# Shaping a minibinder against human Mucin-6

The starting design is a helical minibinder of 112 residues that rests two helices against a patch of strands and loops on human Mucin-6 (MUC6). All structures and binding outcomes here come from computation, not experiment.

Target sequence: GHCSLEGGSFVTTFDARPYRFHGTCTYILLQSPQLPEDGALMAVYDKSGVSHSETSLVAVVYLSRQDKIVISQDEVVTNNGEAKWLPYKTRNITVFRQTSTHLQMATSFGLELVVQLRPIFQAYVTVGPQFRGQTRGLCGNFNGDTTDDFTTSMGIAEGTASLFVDSWRAGNCPAALERETDPCS

Starting binder: DIREEVKKLLEESRKLIEEAKKAGDEEAVRLLELAVRLLEEALKTGDPERISYALLFLSIALITAAEKKGDPKAVELLLKAQELLRKALEENNPELIKEAIKLIKEAAELLG

Predicted complex (target, then binder):
Amino acid sequence: GHCSLEGGSFVTTFDARPYRFHGTCTYILLQSPQLPEDGALMAVYDKSGVSHSETSLVAVVYLSRQDKIVISQDEVVTNNGEAKWLPYKTRNITVFRQTSTHLQMATSFGLELVVQLRPIFQAYVTVGPQFRGQTRGLCGNFNGDTTDDFTTSMGIAEGTASLFVDSWRAGNCPAALERETDPCS
Amino acid sequence: DIREEVKKLLEESRKLIEEAKKAGDEEAVRLLELAVRLLEEALKTGDPERISYALLFLSIALITAAEKKGDPKAVELLLKAQELLRKALEENNPELIKEAIKLIKEAAELLG
Repeated sequence: GHCSLEGGSFVTTFDARPYRFHGTCTYILLQSPQLPEDGALMAVYDKSGVSHSETSLVAVVYLSRQDKIVISQDEVVTNNGEAKWLPYKTRNITVFRQTSTHLQMATSFGLELVVQLRPIFQAYVTVGPQFRGQTRGLCGNFNGDTTDDFTTSMGIAEGTASLFVDSWRAGNCPAALERETDPCS
Repeated sequence: DIREEVKKLLEESRKLIEEAKKAGDEEAVRLLELAVRLLEEALKTGDPERISYALLFLSIALITAAEKKGDPKAVELLLKAQELLRKALEENNPELIKEAIKLIKEAAELLG
């Protein structure tokens, strides 16, 4: 399964459902019982342009009971707040440079993350087949059915991306609905 | 020639993958297989910077195998190779890549 986070706040789910949103928060991309130690993959978005409605990805975070790995647009990788030289390895996770512009996080549990640092900060999430039907978050539920990919954190299938995205906030942030009054959203 | 030395290192690495499979060292297999793919892709480009990144990853894969095998000499060689590769990247000095490859090959021989 493949999920992508591309410039202009575009997302394509594991079931290939594309959508766009505008938000300035940390969002849960992926939760699954297949991620050890209560693991979750999260994305951080912030303002990116002169328009108040323009937002873009600024960091990707892998959080578990043992690790908080942050890959940010300033090209710094940290674990639990400490900057790390690459390649960097934990028991189940390796973070390394693929090229001067791309980083990769590889894991033993079927999650792979590729981050393009330049020219635009973008992320590409790949999960193995064991994740089928067992994912939650902005990347959808990976069940082969696009009609319920907008399932909220409360288990409600929504028809609009903004309500879906807001339900996956992992912090105290303004709701995307407040930004829908902006003509550029 | 860096390309020729990388090709020889790829052959040794593939041999070590098979040995890791026989030993049931699933972590080493996973890391070495990824390292081989990264180094093969870097070799296609001929870019010393990409080769250096791939060699740094290979050194982590080999350190993992060396630690499980209890071979501190191989670990020492690989840590020195990492220092040379980081310096090669900082100074844009491909001669240091050749030296790092020599150390990595010596470590691989200890593990094979």

On binder helix 2, L34 and L38 cover target F96, R30 lies against target S108, and E27 forms a salt bridge with target K89. On helix 3, F57 meets target T94 and F96, while R50 and Y53 reach the area around target T99. Binder L56, I60 and T64 line the target loop carrying P87 and K89.

Each mutant makes changes to the binder and is compared with its parent, the best design so far, called the template.

## I60→M / T64→I

Both residues face the target loop, I60 touching P87 and K89, and T64 touching K89. Looking at this pair, the predicted binding verdict is unfavorable.

The mutant has no reliable pose, so contacts cannot explain the loss. The starting design remains the template.

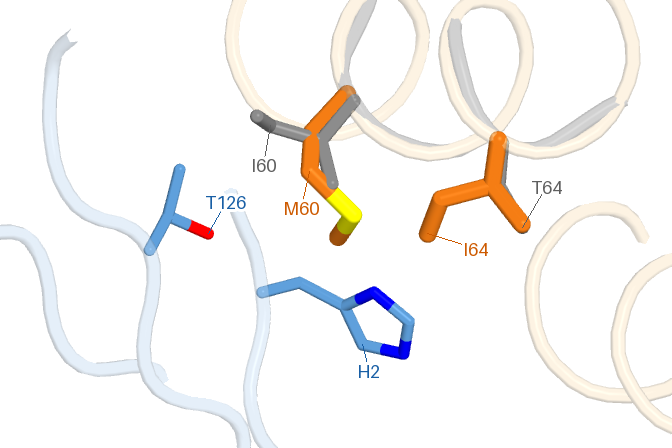
I60→M / T64→I near target H2 and T126, with the old binder overlaid on the new pose, old side chains gray, new ones orange and target residues blue. These views use one predicted model apiece and draw its polar contacts as dashes; the discussion ignores those that don't recur across predictions.

## I60→W

Here I60, which touches target P87 and K89, becomes a large aromatic residue. With I60→W, the binder is predicted to rank far above the template, and it takes over that role.

W60 keeps both contacts and reaches target T94. Binder R30 gains hydrogen bonds to target T94 and the T90 backbone, and binder L31 meets target K89, although some packing is lost elsewhere. Isoleucine branches close to the backbone and may fit this loop less comfortably.

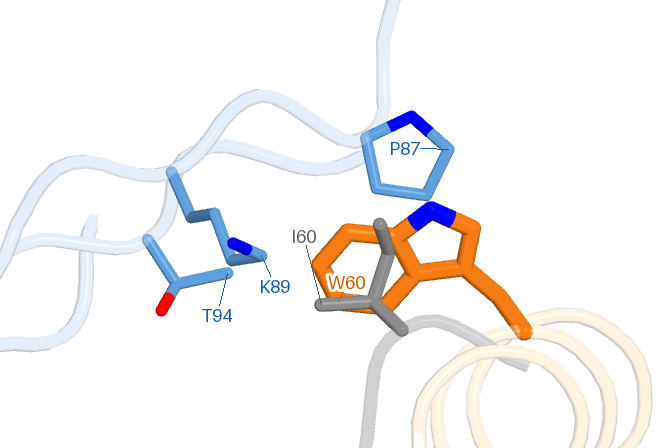
I60→W beside target P87, K89 and T94.

## W60→M / R86→M

W60 spans target P87, K89 and T94, while R86, on helix 4, has no lasting contact. Against the target, this form is predicted to perform on a par with the template, which stays.

The binder sits differently, with M60 on target H102 and Q116, and M86 on target P119 and I120. The tie therefore says little about methionine at the original site.

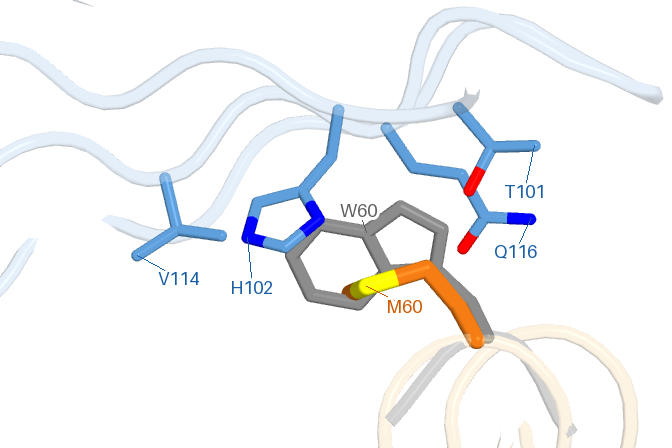
W60→M near target T101, H102, V114 and Q116, with the old binder overlaid on the new pose.

## E49→Y / W60→M

E49, on helix 3, hydrogen-bonds to target S100, and W60 covers the loop. Under this variant, interaction with the target is expected to be about the same, and neither change is kept.

Y49 finds no steady partner, and binder R30 loses its hydrogen bonds. M60 lies along target P87, Y88 and K89, and renewed packing by binder R30, R50 and T64 may offset the losses.

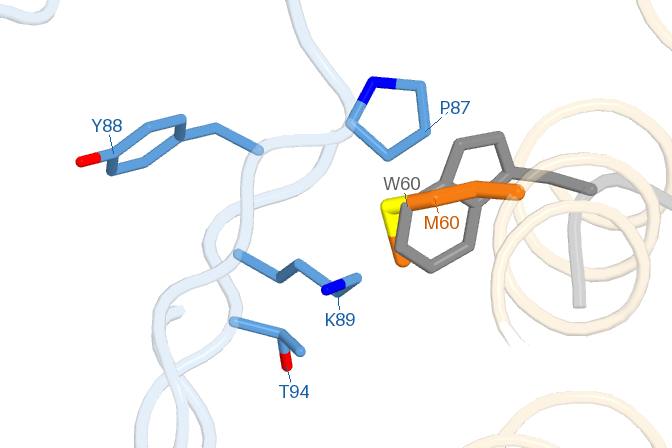
W60→M beside target P87, Y88, K89 and T94.

## E27→D / W60→M

This mutant shortens E27, the salt-bridge partner of target K89, and again replaces W60 on the loop. The computed binding verdict is neutral, so the template holds.

D27 loses the bridge and only grazes target R91, while M60 touches target P87, Y88 and K89. Either the bridge contributes little, or regained packing along helix 3 compensates.

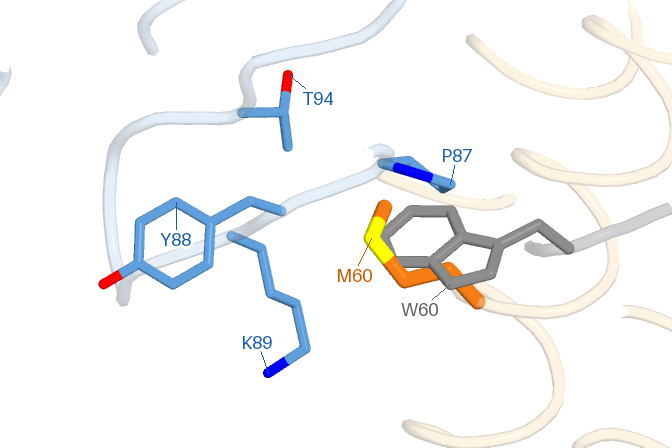
W60→M with target P87, Y88, K89 and T94.

## W60→L

The ring resting on target P87, K89 and T94 gives way to a smaller aliphatic side chain. With W60→L, the binder is predicted to rank above the template, and L60 is carried forward.

L60 touches target P87 and K89, and binder R30, R50 and L56 recover their starting contacts. The original isoleucine had the same partners, so contacts alone do not explain the gain. Shape may matter more than size, since neither leucine nor tryptophan branches at its first side-chain carbon.

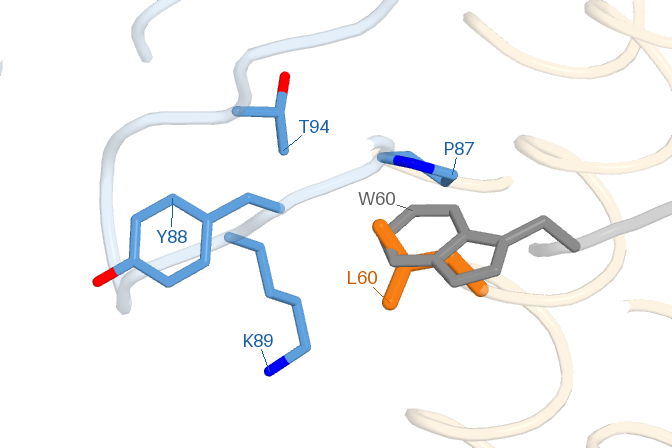
W60→L beside target P87, Y88, K89 and T94.

## L60→M / T64→M

L60 touches target P87 and K89, and T64 also leans on K89. Against the target, the double methionine form is predicted to perform far worse than the template.

No dependable pose emerges. Both replacements of T64 have now gone this way, hinting that a small polar residue suits the spot, though each came with M60.

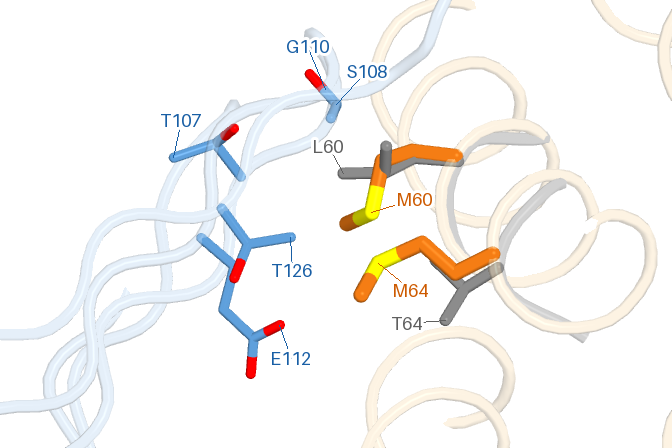
L60→M / T64→M near target T107, S108, G110, E112 and T126, with the old binder overlaid on the new pose.

## L60→M / L89→F

L60 sits on the target loop, whereas binder L89, on helix 4, makes no steady contact. Under this variant, interaction is expected to be strongly disfavored.

M60 adds target T94, but binder F57 loses it. Binder E27 switches its salt bridge from target K89 to R91, and binder R86 loses a hydrogen bond to the target L86 backbone. The bulkier F89 may disturb how the helices sit together.

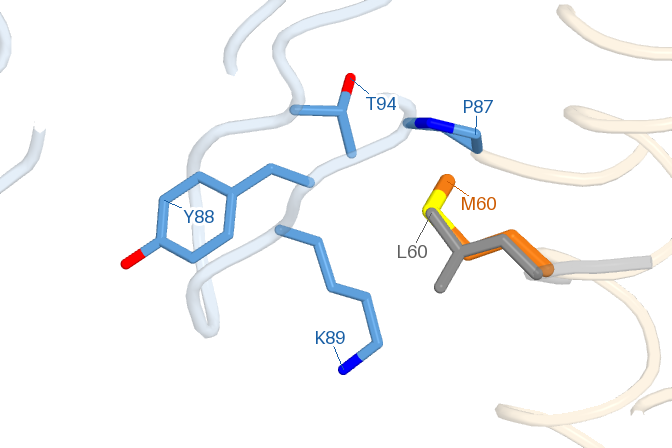
L60→M beside target P87, Y88, K89 and T94.

## L60→M / Q82→E

Both old residues meet target P87, L60 through packing and Q82 with a light touch from helix 4. For this pair, the predicted verdict is strongly unfavorable.

The binder shifts, placing M60 on target Q116 and P119, and E82 on P119. A negative charge may be unwelcome beside the nonpolar P87, though that change is not tested alone.

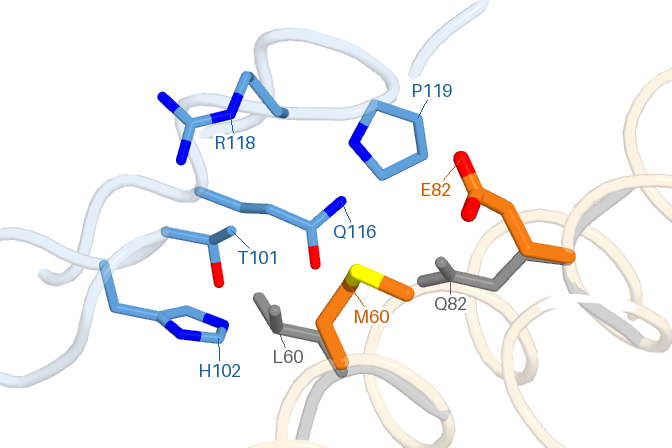
L60→M / Q82→E near target T101, H102, Q116, R118 and P119, with the old binder overlaid on the new pose.

## L31→Q / Q82→I

L31, on helix 2, rests against target K89, and Q82 brushes target P87. With these changes, the binder is predicted to rank far below the template.

Its placement is too uncertain to read contacts from. Making position 31 polar could remove useful hydrophobic packing, but I82 may equally be responsible.

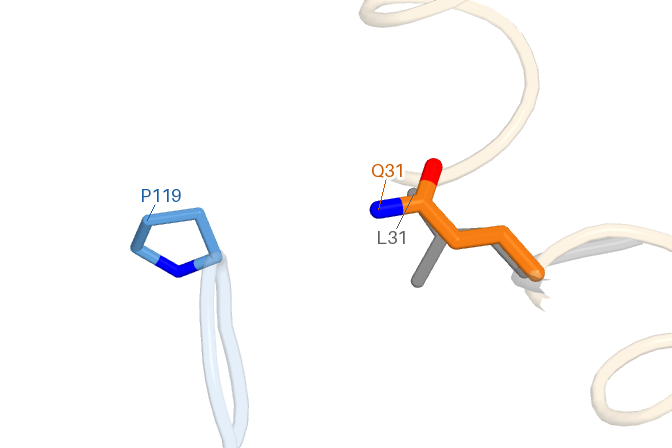
L31→Q near target P119, with the old binder overlaid on the new pose.

## A54→G / F57→Y / L60→M

All three lie on helix 3: A54 has no steady contact, F57 covers target T94 and F96, and L60 meets the loop. Against the target, this form is expected to perform worse than the template, which still carries L60.

Y57 hydrogen-bonds to target T94 and keeps F96, while M60 touches target P87, K89 and T94. These contacts do not explain the drop, although glycine could loosen the helix.

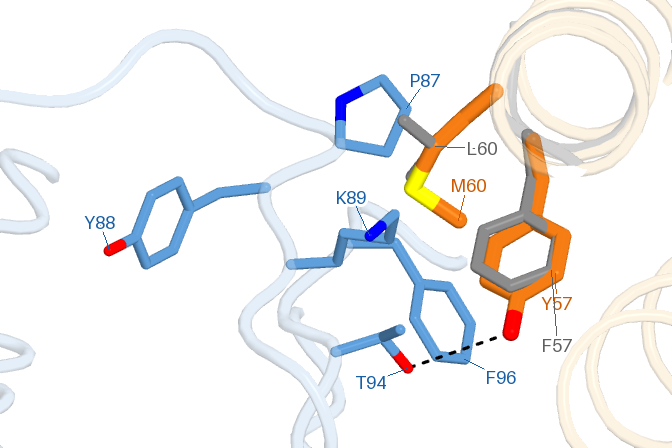
L60→M and F57→Y beside target P87, Y88, K89, T94 and F96.

## E27→W / L60→M

E27 pairs with the charge of target K89, and L60 rests on target P87 and K89. Under this variant, interaction is predicted to be favored, and it becomes the template.

W27 gives up the salt bridge, hydrogen-bonds to the backbone of target T90 and R91, and lies against R91, N92, I93, T94, T107 and S108. M60 adds target Y88, and binder L31 gains target T94. Tryptophan's broad ring and hydrogen-bond donor plausibly suit this partly polar surface, but the gain belongs to the pair.

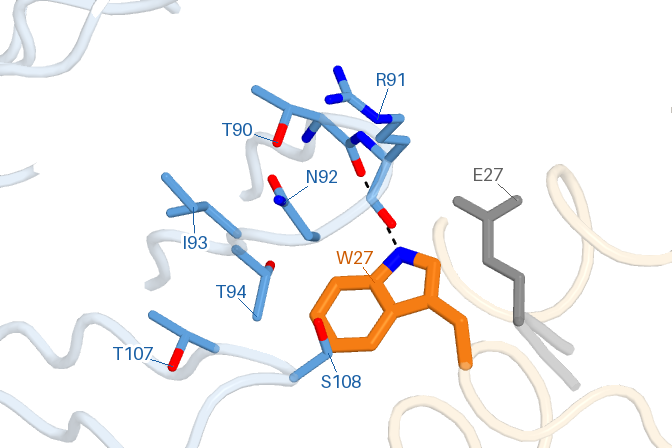
E27→W among target T90, R91, N92, I93, T94, T107 and S108.

## W27→E / Q82→M

W27, spread across the patch around target R91, returns to glutamate, and Q82, skimming target P87, becomes methionine. Looking at these changes, the computed verdict is unfavorable.

E27 restores the bridge to target K89, and M82 settles against P87. These gains apparently fall short of replacing the ring's contacts, or M82 carries a cost of its own.

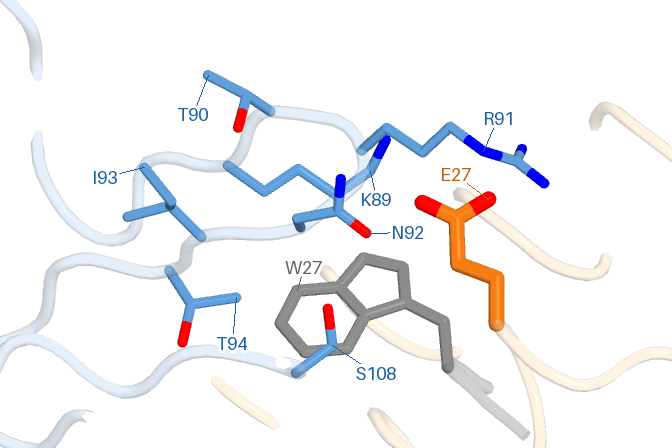
W27→E beside target K89, T90, R91, N92, I93, T94 and S108.

## W27→E / L79→Y

The same reversal at the target R91 patch accompanies a change to L79, a helix 4 residue without steady contact. With this pair, the binder is predicted to rank alongside the template, which is retained.

E27 again pairs with target K89, and Y79 finds no lasting partner. Binder R30 gains hydrogen bonds to the target T90 and R91 backbone and touches N92, perhaps standing in for the tryptophan.

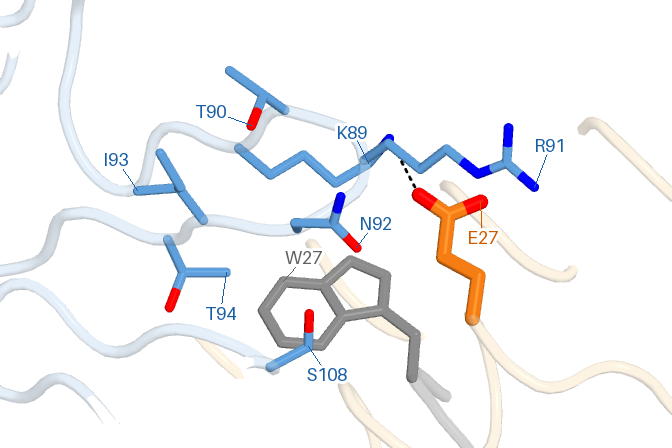
W27→E with target K89, T90, R91, N92, I93, T94 and S108.

## The final design: E27→W / I60→M

The best design differs from the start at two positions. It is predicted to bind far better, with a confidently modelled interface.

Final binder: DIREEVKKLLEESRKLIEEAKKAGDEWAVRLLELAVRLLEEALKTGDPERISYALLFLSMALITAAEKKGDPKAVELLLKAQELLRKALEENNPELIKEAIKLIKEAAELLG

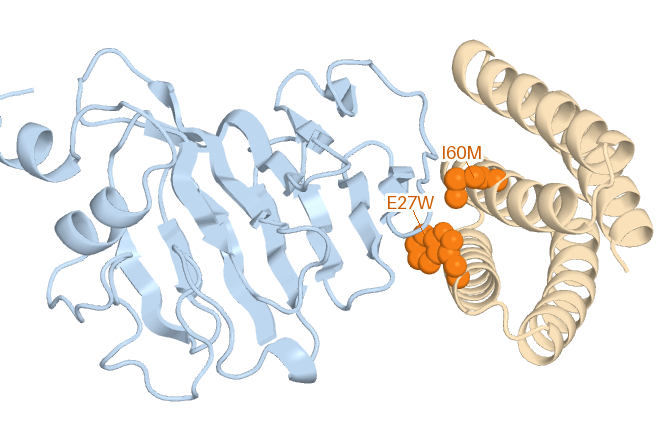
The final complex, with the target pale blue, the binder pale orange and the side chains changed from the start as orange spheres.

## What this target wants from a binder

The predictions favor designs with a hydrophobic center: binder L34, L38 and F57 around target F96, flanked by Y53 near target T99 and L56 on target P87. Most of these were never varied, so their importance is inferred from structure.

At binder position 60, the target loop favors a hydrophobic side chain, with leucine ahead of tryptophan and both well ahead of isoleucine. Methionine serves in some combinations but is never tested alone. Near target T90 and R91, the predictions favor packing combined with backbone hydrogen bonds, supplied by binder W27 or possibly R30. The salt bridge to target K89 appears dispensable.

The predictions also favor keeping binder L31, T64 and Q82, and avoiding F89 or the G54/Y57 combination. Those cautions are tentative, because each comes from mutants with several changes.